Biochemist: The target is a putative phage metallopeptidase domain-containing protein from the Patescibacteria group: MDFEKAPDVQKLIDDVLSVLHFPHIDKNRVIAFRSHGSVARARARIWSMPRIWQLALSIKAHYVIEVISHYFDNQTVEEQTKTIIHELMHIPKSFSGALVPHKGSGGRHQVHHSLVSKLYREYTRGKNGDQGPLSYIKKLVLAKHAGQKGKR

The starting design is a 72-residue minibinder: SEEAKMYDLLDEAFDLDDDDELREVAKNLVKVYFGFDEDFDIEEMDEEVREFLESYQDDFLKVLRKAKKASQ

Predicted complex (target, then binder):
Amino acid sequence: MDFEKAPDVQKLIDDVLSVLHFPHIDKNRVIAFRSHGSVARARARIWSMPRIWQLALSIKAHYVIEVISHYFDNQTVEEQTKTIIHELMHIPKSFSGALVPHKGSGGRHQVHHSLVSKLYREYTRGKNGDQGPLSYIKKLVLAKHAGQKGKR
Amino acid sequence: SEEAKMYDLLDEAFDLDDDDELREVAKNLVKVYFGFDEDFDIEEMDEEVREFLESYQDDFLKVLRKAKKASQ
């Protein structure tokens, strides 16, 4: 199995983070890789960074999103984007470099396909000129104030 | 429509002084923003999904608090 940086996937991650609101994610510390020759039946996976390595290397926590070439590269752009949204949802609020436990108790579940589909729809809506969710709510608050003052 | 539902929730929030009720409005804003039904229960989701949605809820609540303060 061979790994390489994936600048195309990196651009997709950055684009998703620019449109969807993931307030706990530092995009500069989420790194995209592509693997070749994997036998896994997965489109992508997310990698943690143990605290001891962060200390040993004197760096902040990072995450790696690995796309598995055989499955990911054969998907439509829509399905690739949904895959990336799905992986980003696994990053915990603490952004500590840890993941929710993967060892059969809390870590494997269960990002619902329906939620990913709804996030993809909000992503496409944001690409049509809407900004992130905080900007959207702020705009509605401003429009409400303007309407209440008789500007409607 | 989604925008109309958002305005209704914002109207409700501006009349509320109770922080627990304001948190409930923020939760409902998240549901409308993502296109979920009213009976969708964020707290019953898997931890990863719940934490994700709750981070949006927290940020929406901050925006509501700031907007109410600015509107006095």

How does it sit?

Structural biologist: Its three helices find no convincing placement on the target. Every structure and binding effect we discuss is a computed prediction, with no measurement behind it. Mutated residues are the binder's, and the partners they touch are the target's.

Biochemist: The first trial changes Leu10 to Ile in helix 1, and Glu51 to Gln and Phe52 to Val in helix 3, none with defined contacts yet. What happens?

Structural biologist: This is predicted to boost binding greatly, and becomes the running best. Ile10 rests on Leu140 and Val141, and Val52 on Met89, Leu115 and Leu119. Gln51 hydrogen-bonds to the backbone of Met89, Ile91 and Lys93. Its amide can donate to backbone carbonyls, unlike a charged glutamate, though the three mutations share the credit.

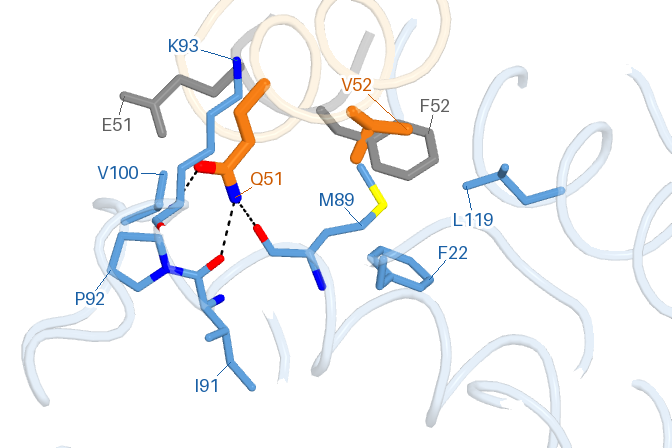
Glu51 to Gln and Phe52 to Val near target Met89, Lys93 and Leu119, with old side chains gray, new ones orange and target residues blue. These views use one predicted model apiece and draw its polar contacts as dashes; the text counts only contacts that most of the models share.

Biochemist: What about Glu3 to Asp, Ile10 to Thr, Gln51 to Arg and Asp59 to Glu? Glu3 and Ile10 touch Leu140, Gln51 holds that backbone, and Asp59 hydrogen-bonds to His21.

Structural biologist: They are predicted to impair binding severely. Thr10 only grazes its hydrophobic patch, Arg51 misses the Lys93 backbone, and Glu59 loses the His21 bond. Each loss may contribute.

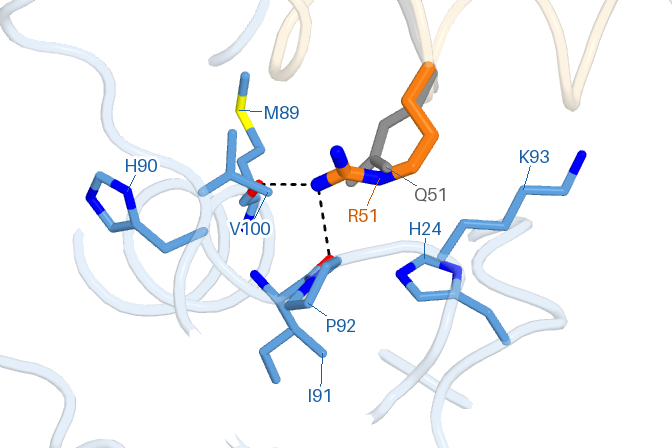
Gln51 to Arg beside target Met89, Ile91 and Lys93.

Biochemist: Next come Tyr33 to Ile, Val52 to Leu and Val63 to Phe. In helix 2, Tyr33 hydrogen-bonds to Glu122 and Arg125; Val52 touches Met89, and Val63 touches Leu134, Ile137 and Lys138.

Structural biologist: The set is predicted to diminish binding sharply. Leu52 reaches Phe22 and Phe63 reaches Val141, but Ile33 cannot make either hydrogen bond, a plausible cost.

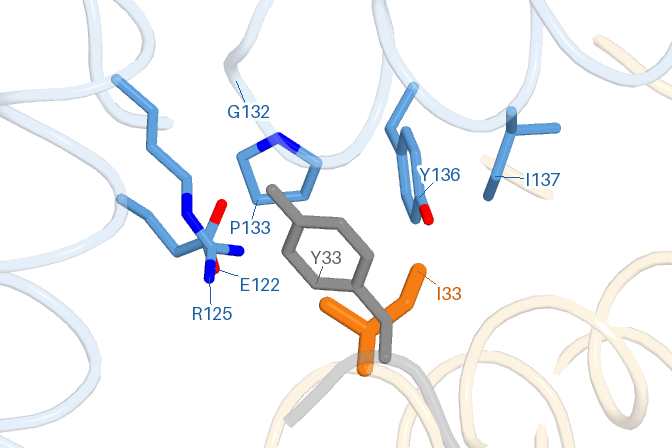
Tyr33 to Ile near target Glu122, Arg125 and Pro133.

Biochemist: And Phe40 to Asn, Asp46 to Glu and Phe60 to Leu? Loop residues Phe40 and Asp46 touch Val111 and Lys103 respectively, while Phe60 covers Pro133 and Ile137.

Structural biologist: These are predicted to impair binding. Glu46 hydrogen-bonds to His112, but Asn40 has no stable partner and Leu60 keeps only Ile137. Losing two aromatic rings may outweigh the new bond.

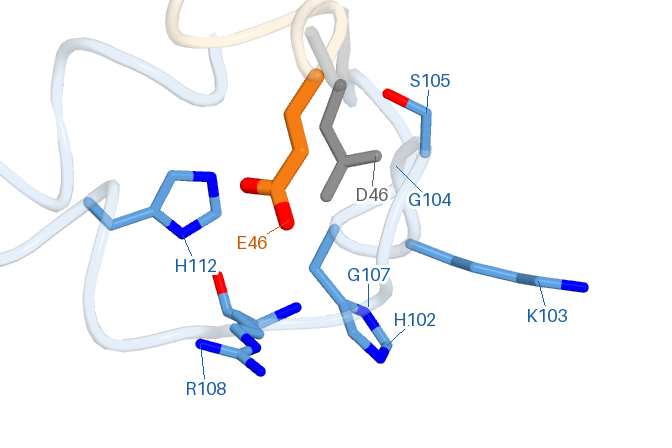
Asp46 to Glu near target Lys103 and His112.

Biochemist: How about Tyr7 to Met, Gly35 to Asp and Val49 to Trp? Tyr7 meets Leu140, Gly35 brushes Lys118, and Val49 lies against Val111, His112 and Leu115.

Structural biologist: This trial is predicted to diminish binding substantially. Trp49 reaches His86, Met89 and Val116, but the binder's Glu48 loses His112 and its Val52 loses Leu115. The bulky ring probably displaces its neighbours.

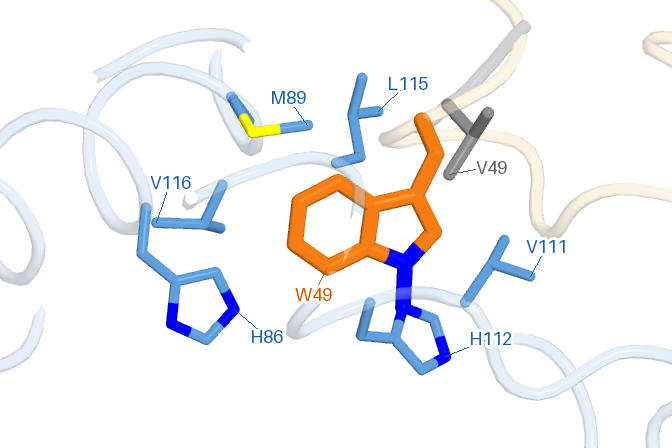
Val49 to Trp among target His86, His112 and Leu115.

Biochemist: Consider Tyr7 to Leu, Glu54 to Leu and Ser55 to Ala. Tyr7 touches Leu140, Glu54 forms a salt bridge with Lys93, and Ser55 hydrogen-bonds to His21.

Structural biologist: The combination is predicted to impair binding. Leu7 adds Lys144, and Ala55 meets Pro23 while keeping a backbone bond to His21. Leu54 finds no partner, making the lost salt bridge a suspect.

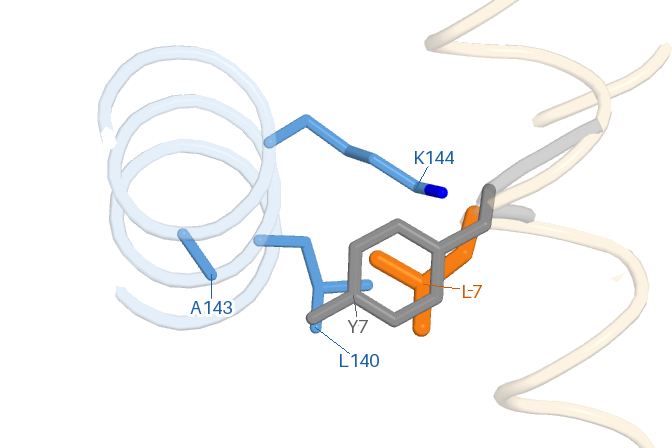
Tyr7 to Leu beside target Leu140 and Lys144.

Biochemist: What of Glu3 to Asp, Phe34 to Thr, Glu47 to Met and Asp59 to Glu? The old residues touch Leu140, Lys118, Val100 and His21, respectively.

Structural biologist: They are predicted to diminish binding greatly. Asp3 bonds to Tyr136 and Glu59 pairs with Lys138, yet Thr34 scarcely reaches Lys118. New polar links apparently cannot compensate for lost packing.

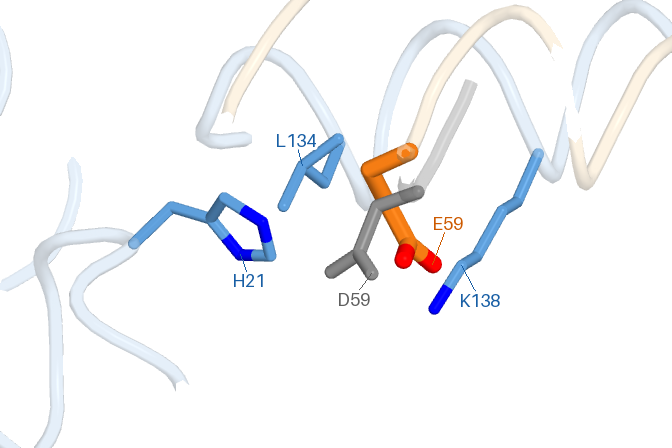
Asp59 to Glu near target His21, Leu134 and Lys138.

Biochemist: Now take Val49 to Glu, Gln51 to Glu, Val52 to Phe and Val63 to Glu. The valines cover hydrophobic patches around Leu115 and Ile137, and Gln51 holds the target backbone.

Structural biologist: That is predicted to impair binding drastically, and no reliable pose remains. Burying charges against hydrophobic surfaces is probably costly, and two earlier mutations are reversed as well.

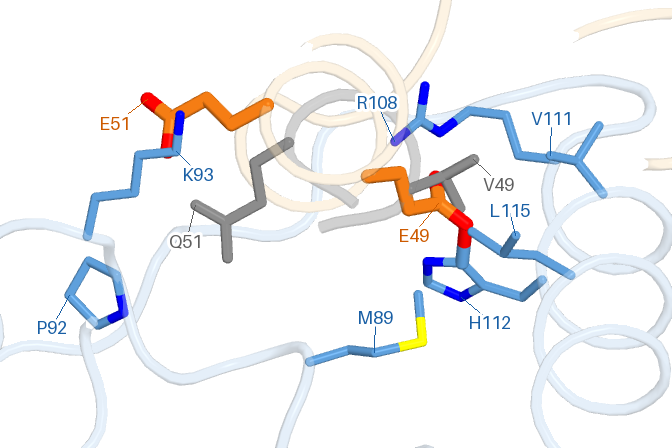
Val49 to Glu and Gln51 to Glu near target Met89, Lys93 and Leu115.

Biochemist: And Glu3 to Asn, Ser55 to Asp and Phe60 to Ser? They start against Leu140, His21 and the Pro133–Ile137 patch, respectively.

Structural biologist: These are predicted to diminish binding. Asn3 bonds to Tyr136 and Asp55 trades His21 for Lys93. Ser60 hardly touches Leu134 and Ile137, likely leaving hydrophobic surface uncovered.

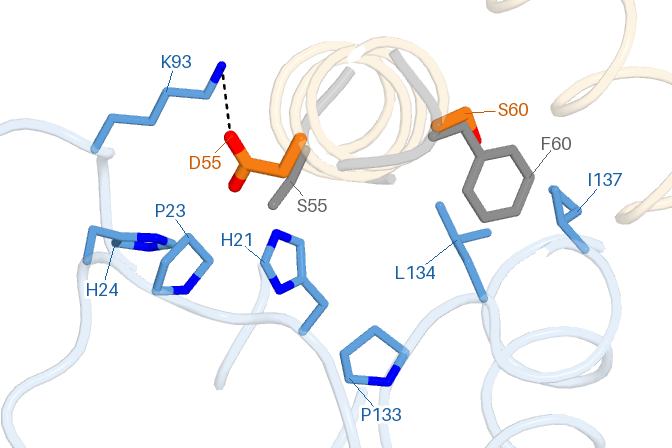
Ser55 to Asp and Phe60 to Ser near target His21, Lys93 and Ile137.

Biochemist: What about Glu3 to Ala, Ile10 to Asn and Asp46 to Asn? The first two touch Leu140, and Asp46 touches Lys103.

Structural biologist: The trio is predicted to impair binding. Ala3 and Asn10 lose steady contact, and the binder's Asp11 loses its salt bridge to Lys144. Helix 1 seems to loosen without a hydrophobic anchor at position 10.

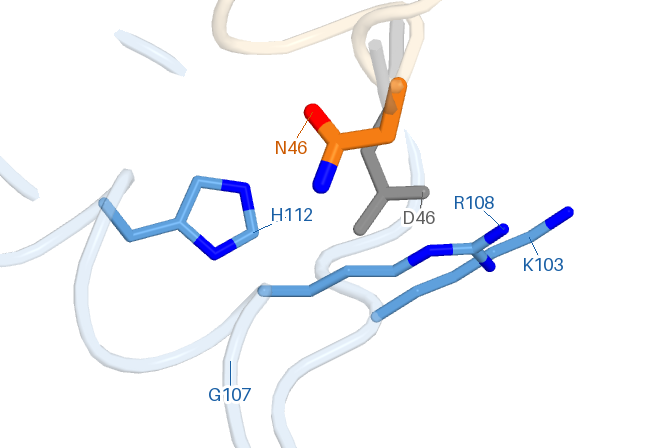
Asp46 to Asn near target Lys103 and His112.

Biochemist: Then Tyr33 to Phe, Phe40 to Val and Asp46 to Asn? Tyr33 bonds to Glu122 and Arg125, Phe40 touches Val111, and Asp46 touches Lys103.

Structural biologist: They are predicted to diminish binding steeply. Val40 loses contact and Asn46 bonds to His112. Phe33 keeps the ring's packing but neither hydrogen bond, suggesting that the hydroxyl matters, though it is not tested alone.

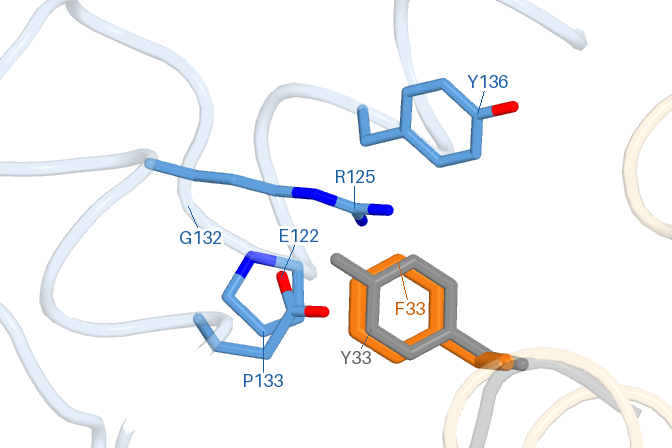
Tyr33 to Phe beside target Glu122, Arg125 and Tyr136.

Biochemist: How do Met6 to Ile, Tyr7 to Leu and Ser55 to Ala fare? Met6 touches Tyr136, Ile137 and Leu140, Tyr7 touches Leu140, and Ser55 bonds to His21.

Structural biologist: Together they are predicted to improve binding, giving a new running best. Ile6 touches just Leu140, Leu7 adds Lys144, Ala55 adds Pro23, and the binder's Glu3 bonds to Tyr136. Leu7 and Ala55 also appear in the trial with Leu54, so the difference lies in keeping Glu54, gaining Ile6, or both.

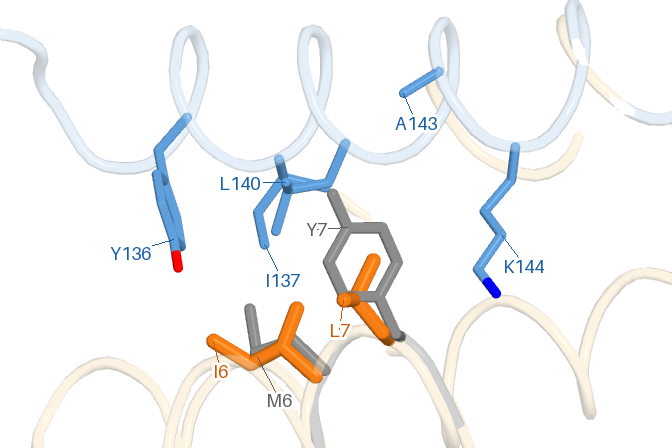
Met6 to Ile and Tyr7 to Leu near target Tyr136, Leu140 and Lys144.

Biochemist: From there, what about Asp11 to Tyr, Phe14 to Tyr, Gln51 to Ile and Ala55 to Asn? Their partners include Lys144, His145, the Met89 backbone and His21, respectively.

Structural biologist: This is predicted to impair binding. Asn55 bonds to His24, but Tyr11 gives up the Lys144 salt bridge and Ile51 the backbone hydrogen bonds. Both still pack, which apparently cannot replace those polar links.

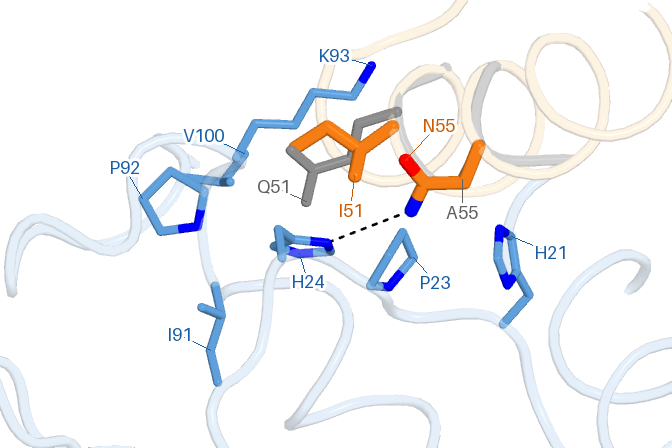
Gln51 to Ile and Ala55 to Asn near target His21, His24 and Lys93.

Biochemist: Next are Asp17 to Glu, Asp18 to Ser, Phe40 to Met and Phe60 to Tyr. The loop aspartates have no stable partners, Phe40 touches Val111, and Phe60 touches Pro133, Leu134 and Ile137.

Structural biologist: The four are predicted to boost binding and become the running best. Their own contacts don't explain it: only Tyr60 holds a partner, Ile137. The binder's Glu2 and Tyr33 gain links to Arg121, so a shift in seating may help.

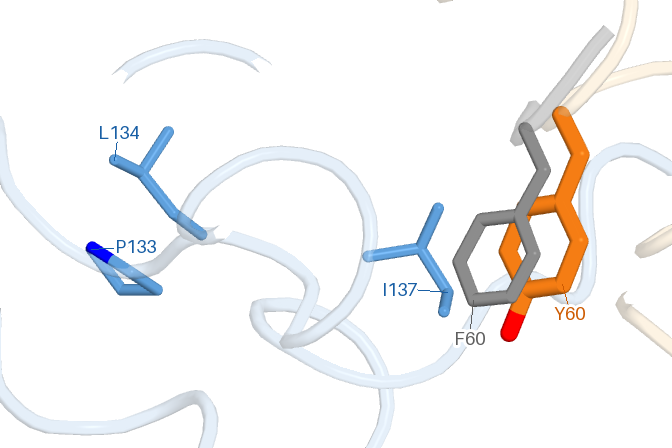
Phe60 to Tyr beside target Pro133, Leu134 and Ile137.

Biochemist: And Val49 to Ile, Arg50 to Lys, Gln51 to Glu and Tyr60 to Phe? Val49 touches Val111 and Leu115, Arg50 nothing steadily, Gln51 the target backbone, and Tyr60 touches Ile137.

Structural biologist: These are predicted to diminish binding heavily. Ile49 and Phe60 pack more widely, but Glu51 bonds only to the Lys93 backbone, and the recent Arg121 links vanish. The missing amide donor is a likely contributor.

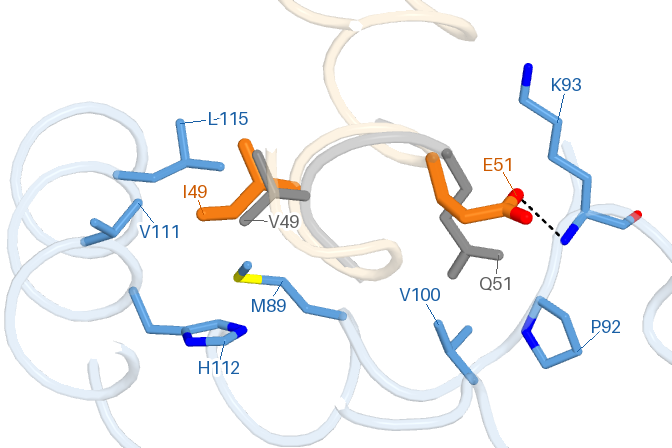
Gln51 to Glu and Val49 to Ile near target Met89, Lys93 and Leu115.

Biochemist: What about Leu7 to Tyr, Ile10 to Leu, Gln51 to Glu and Val52 to Phe? The first pair touches Leu140 and Lys144, and the second meets Met89.

Structural biologist: Restoring these starting residues is predicted to impair binding severely. Leu10 loses Lys144, Glu51 again keeps one backbone partner, and Phe52 trades Leu115 for Phe22. The ring may be too large to seat helix 3 closely.

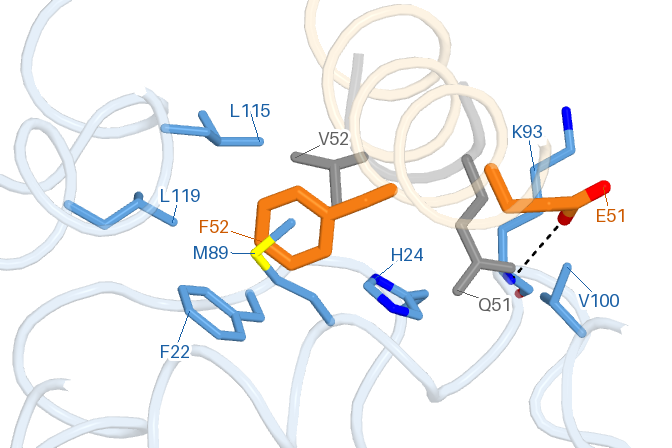
Val52 to Phe and Gln51 to Glu near target Phe22, Met89 and Leu115.

Biochemist: Take Leu7 to Gln, Phe14 to Gln and Ala70 to Tyr. Leu7 covers Leu140 and Lys144, Phe14 now lacks a steady partner, and Ala70 grazes His145.

Structural biologist: The set is predicted to diminish binding greatly. Gln7 only skims Leu140, the other two gain nothing, and the binder's Ile10 and Asp11 lose packing on Lys144. A polar side chain probably suits this patch poorly.

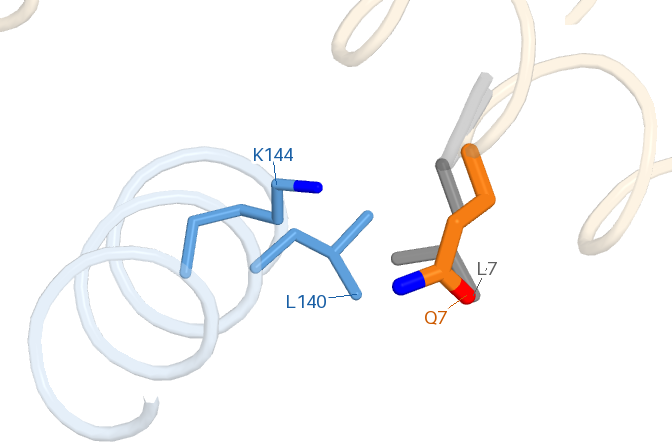
Leu7 to Gln beside target Leu140 and Lys144.

Biochemist: How about Leu7 to Trp, Phe34 to Ile, Asp59 to Glu and Val63 to Ala? Leu7 touches Leu140 and Lys144; Phe34 spans Leu115, Lys118 and Leu119; Asp59 meets His21; Val63 meets Lys138 and Val141.

Structural biologist: They are predicted to impair binding substantially. Trp7 spreads onto Tyr136, Lys139 and Arg152, but Ile34 loses both leucines and Ala63 makes only glancing contact. The smaller side chains probably leave gaps.

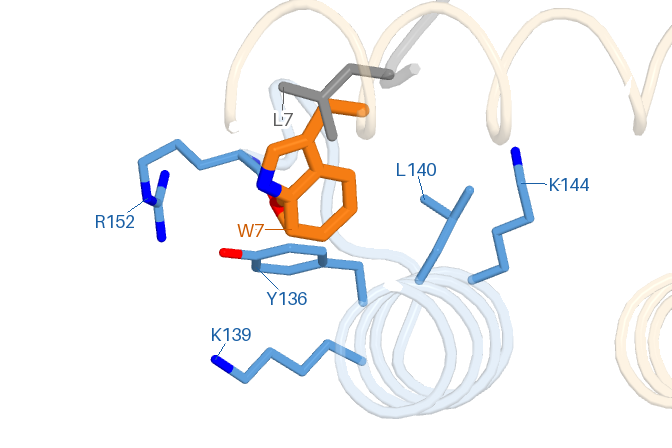
Leu7 to Trp among target Tyr136, Leu140 and Arg152.

Biochemist: And Glu2 to Phe, Leu7 to Phe and Glu47 to Arg? Glu2 forms salt bridges with Arg121 and Arg125, Leu7 touches Leu140 and Lys144, and Glu47 touches Val100.

Structural biologist: This is predicted to diminish binding sharply. Phe7 and Arg47 retain those partners, while Phe2 moves to Tyr136. Giving up the acid beside two arginines is a likely cost.

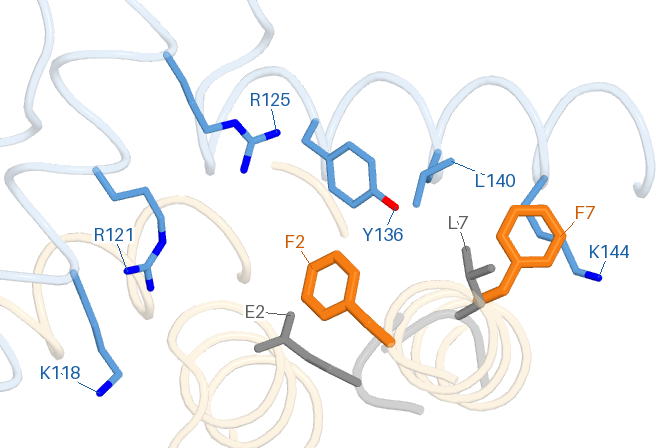
Leu7 to Phe and Glu2 to Phe near target Arg121, Tyr136 and Leu140.

Biochemist: Which design is best overall?

Structural biologist: The one carrying Ile6, Leu7, Ile10, Glu17, Ser18, Met40, Gln51, Val52, Ala55 and Tyr60. It has a confidently modelled interface and is predicted to improve binding greatly over the start: SEEAKILDLIDEAFDLESDDELREVAKNLVKVYFGFDEDMDIEEMDEEVRQVLEAYQDDYLKVLRKAKKASQ

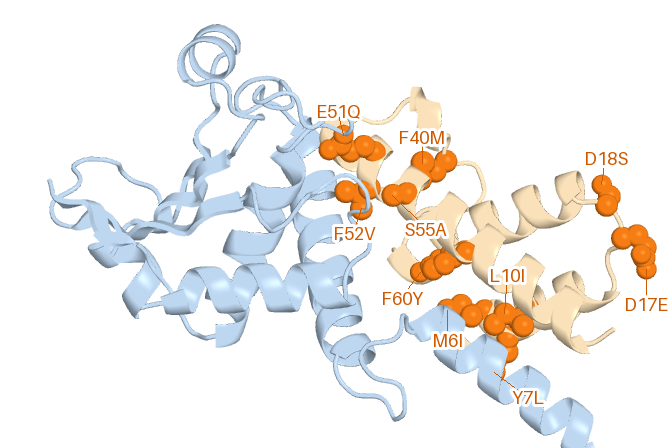
The final complex, with the target pale blue, the binder pale orange and side chains that differ from the start as orange spheres.

Biochemist: So what does this target want from a binder?

Structural biologist: The predictions favor aliphatic side chains at binder positions 6, 7 and 10 around target Leu140, and compact valines at 49 and 52 against Leu115 and at 63 against Val141. They favor aromatic rings at 34, over Leu115 and Leu119, and at 60, over Ile137. The binder's Tyr56, never varied, also packs on His21, Leu119 and Glu122.

The favored polar anchors are the binder's Gln51 for the target backbone at Met89, Ile91 and Lys93, and its Tyr33 for Glu122 and Arg125. Acids at binder positions 2, 11 and 54 pair with the target's Arg121, Lys144 and Lys93, respectively.

Since mutations always come in groups, single-position lessons remain inferences. Still, the predictions favor avoiding polar residues on the hydrophobic patches, extra bulk at 49 and 52, glutamate at 51 or 59, and extra packing bought at the expense of those anchors.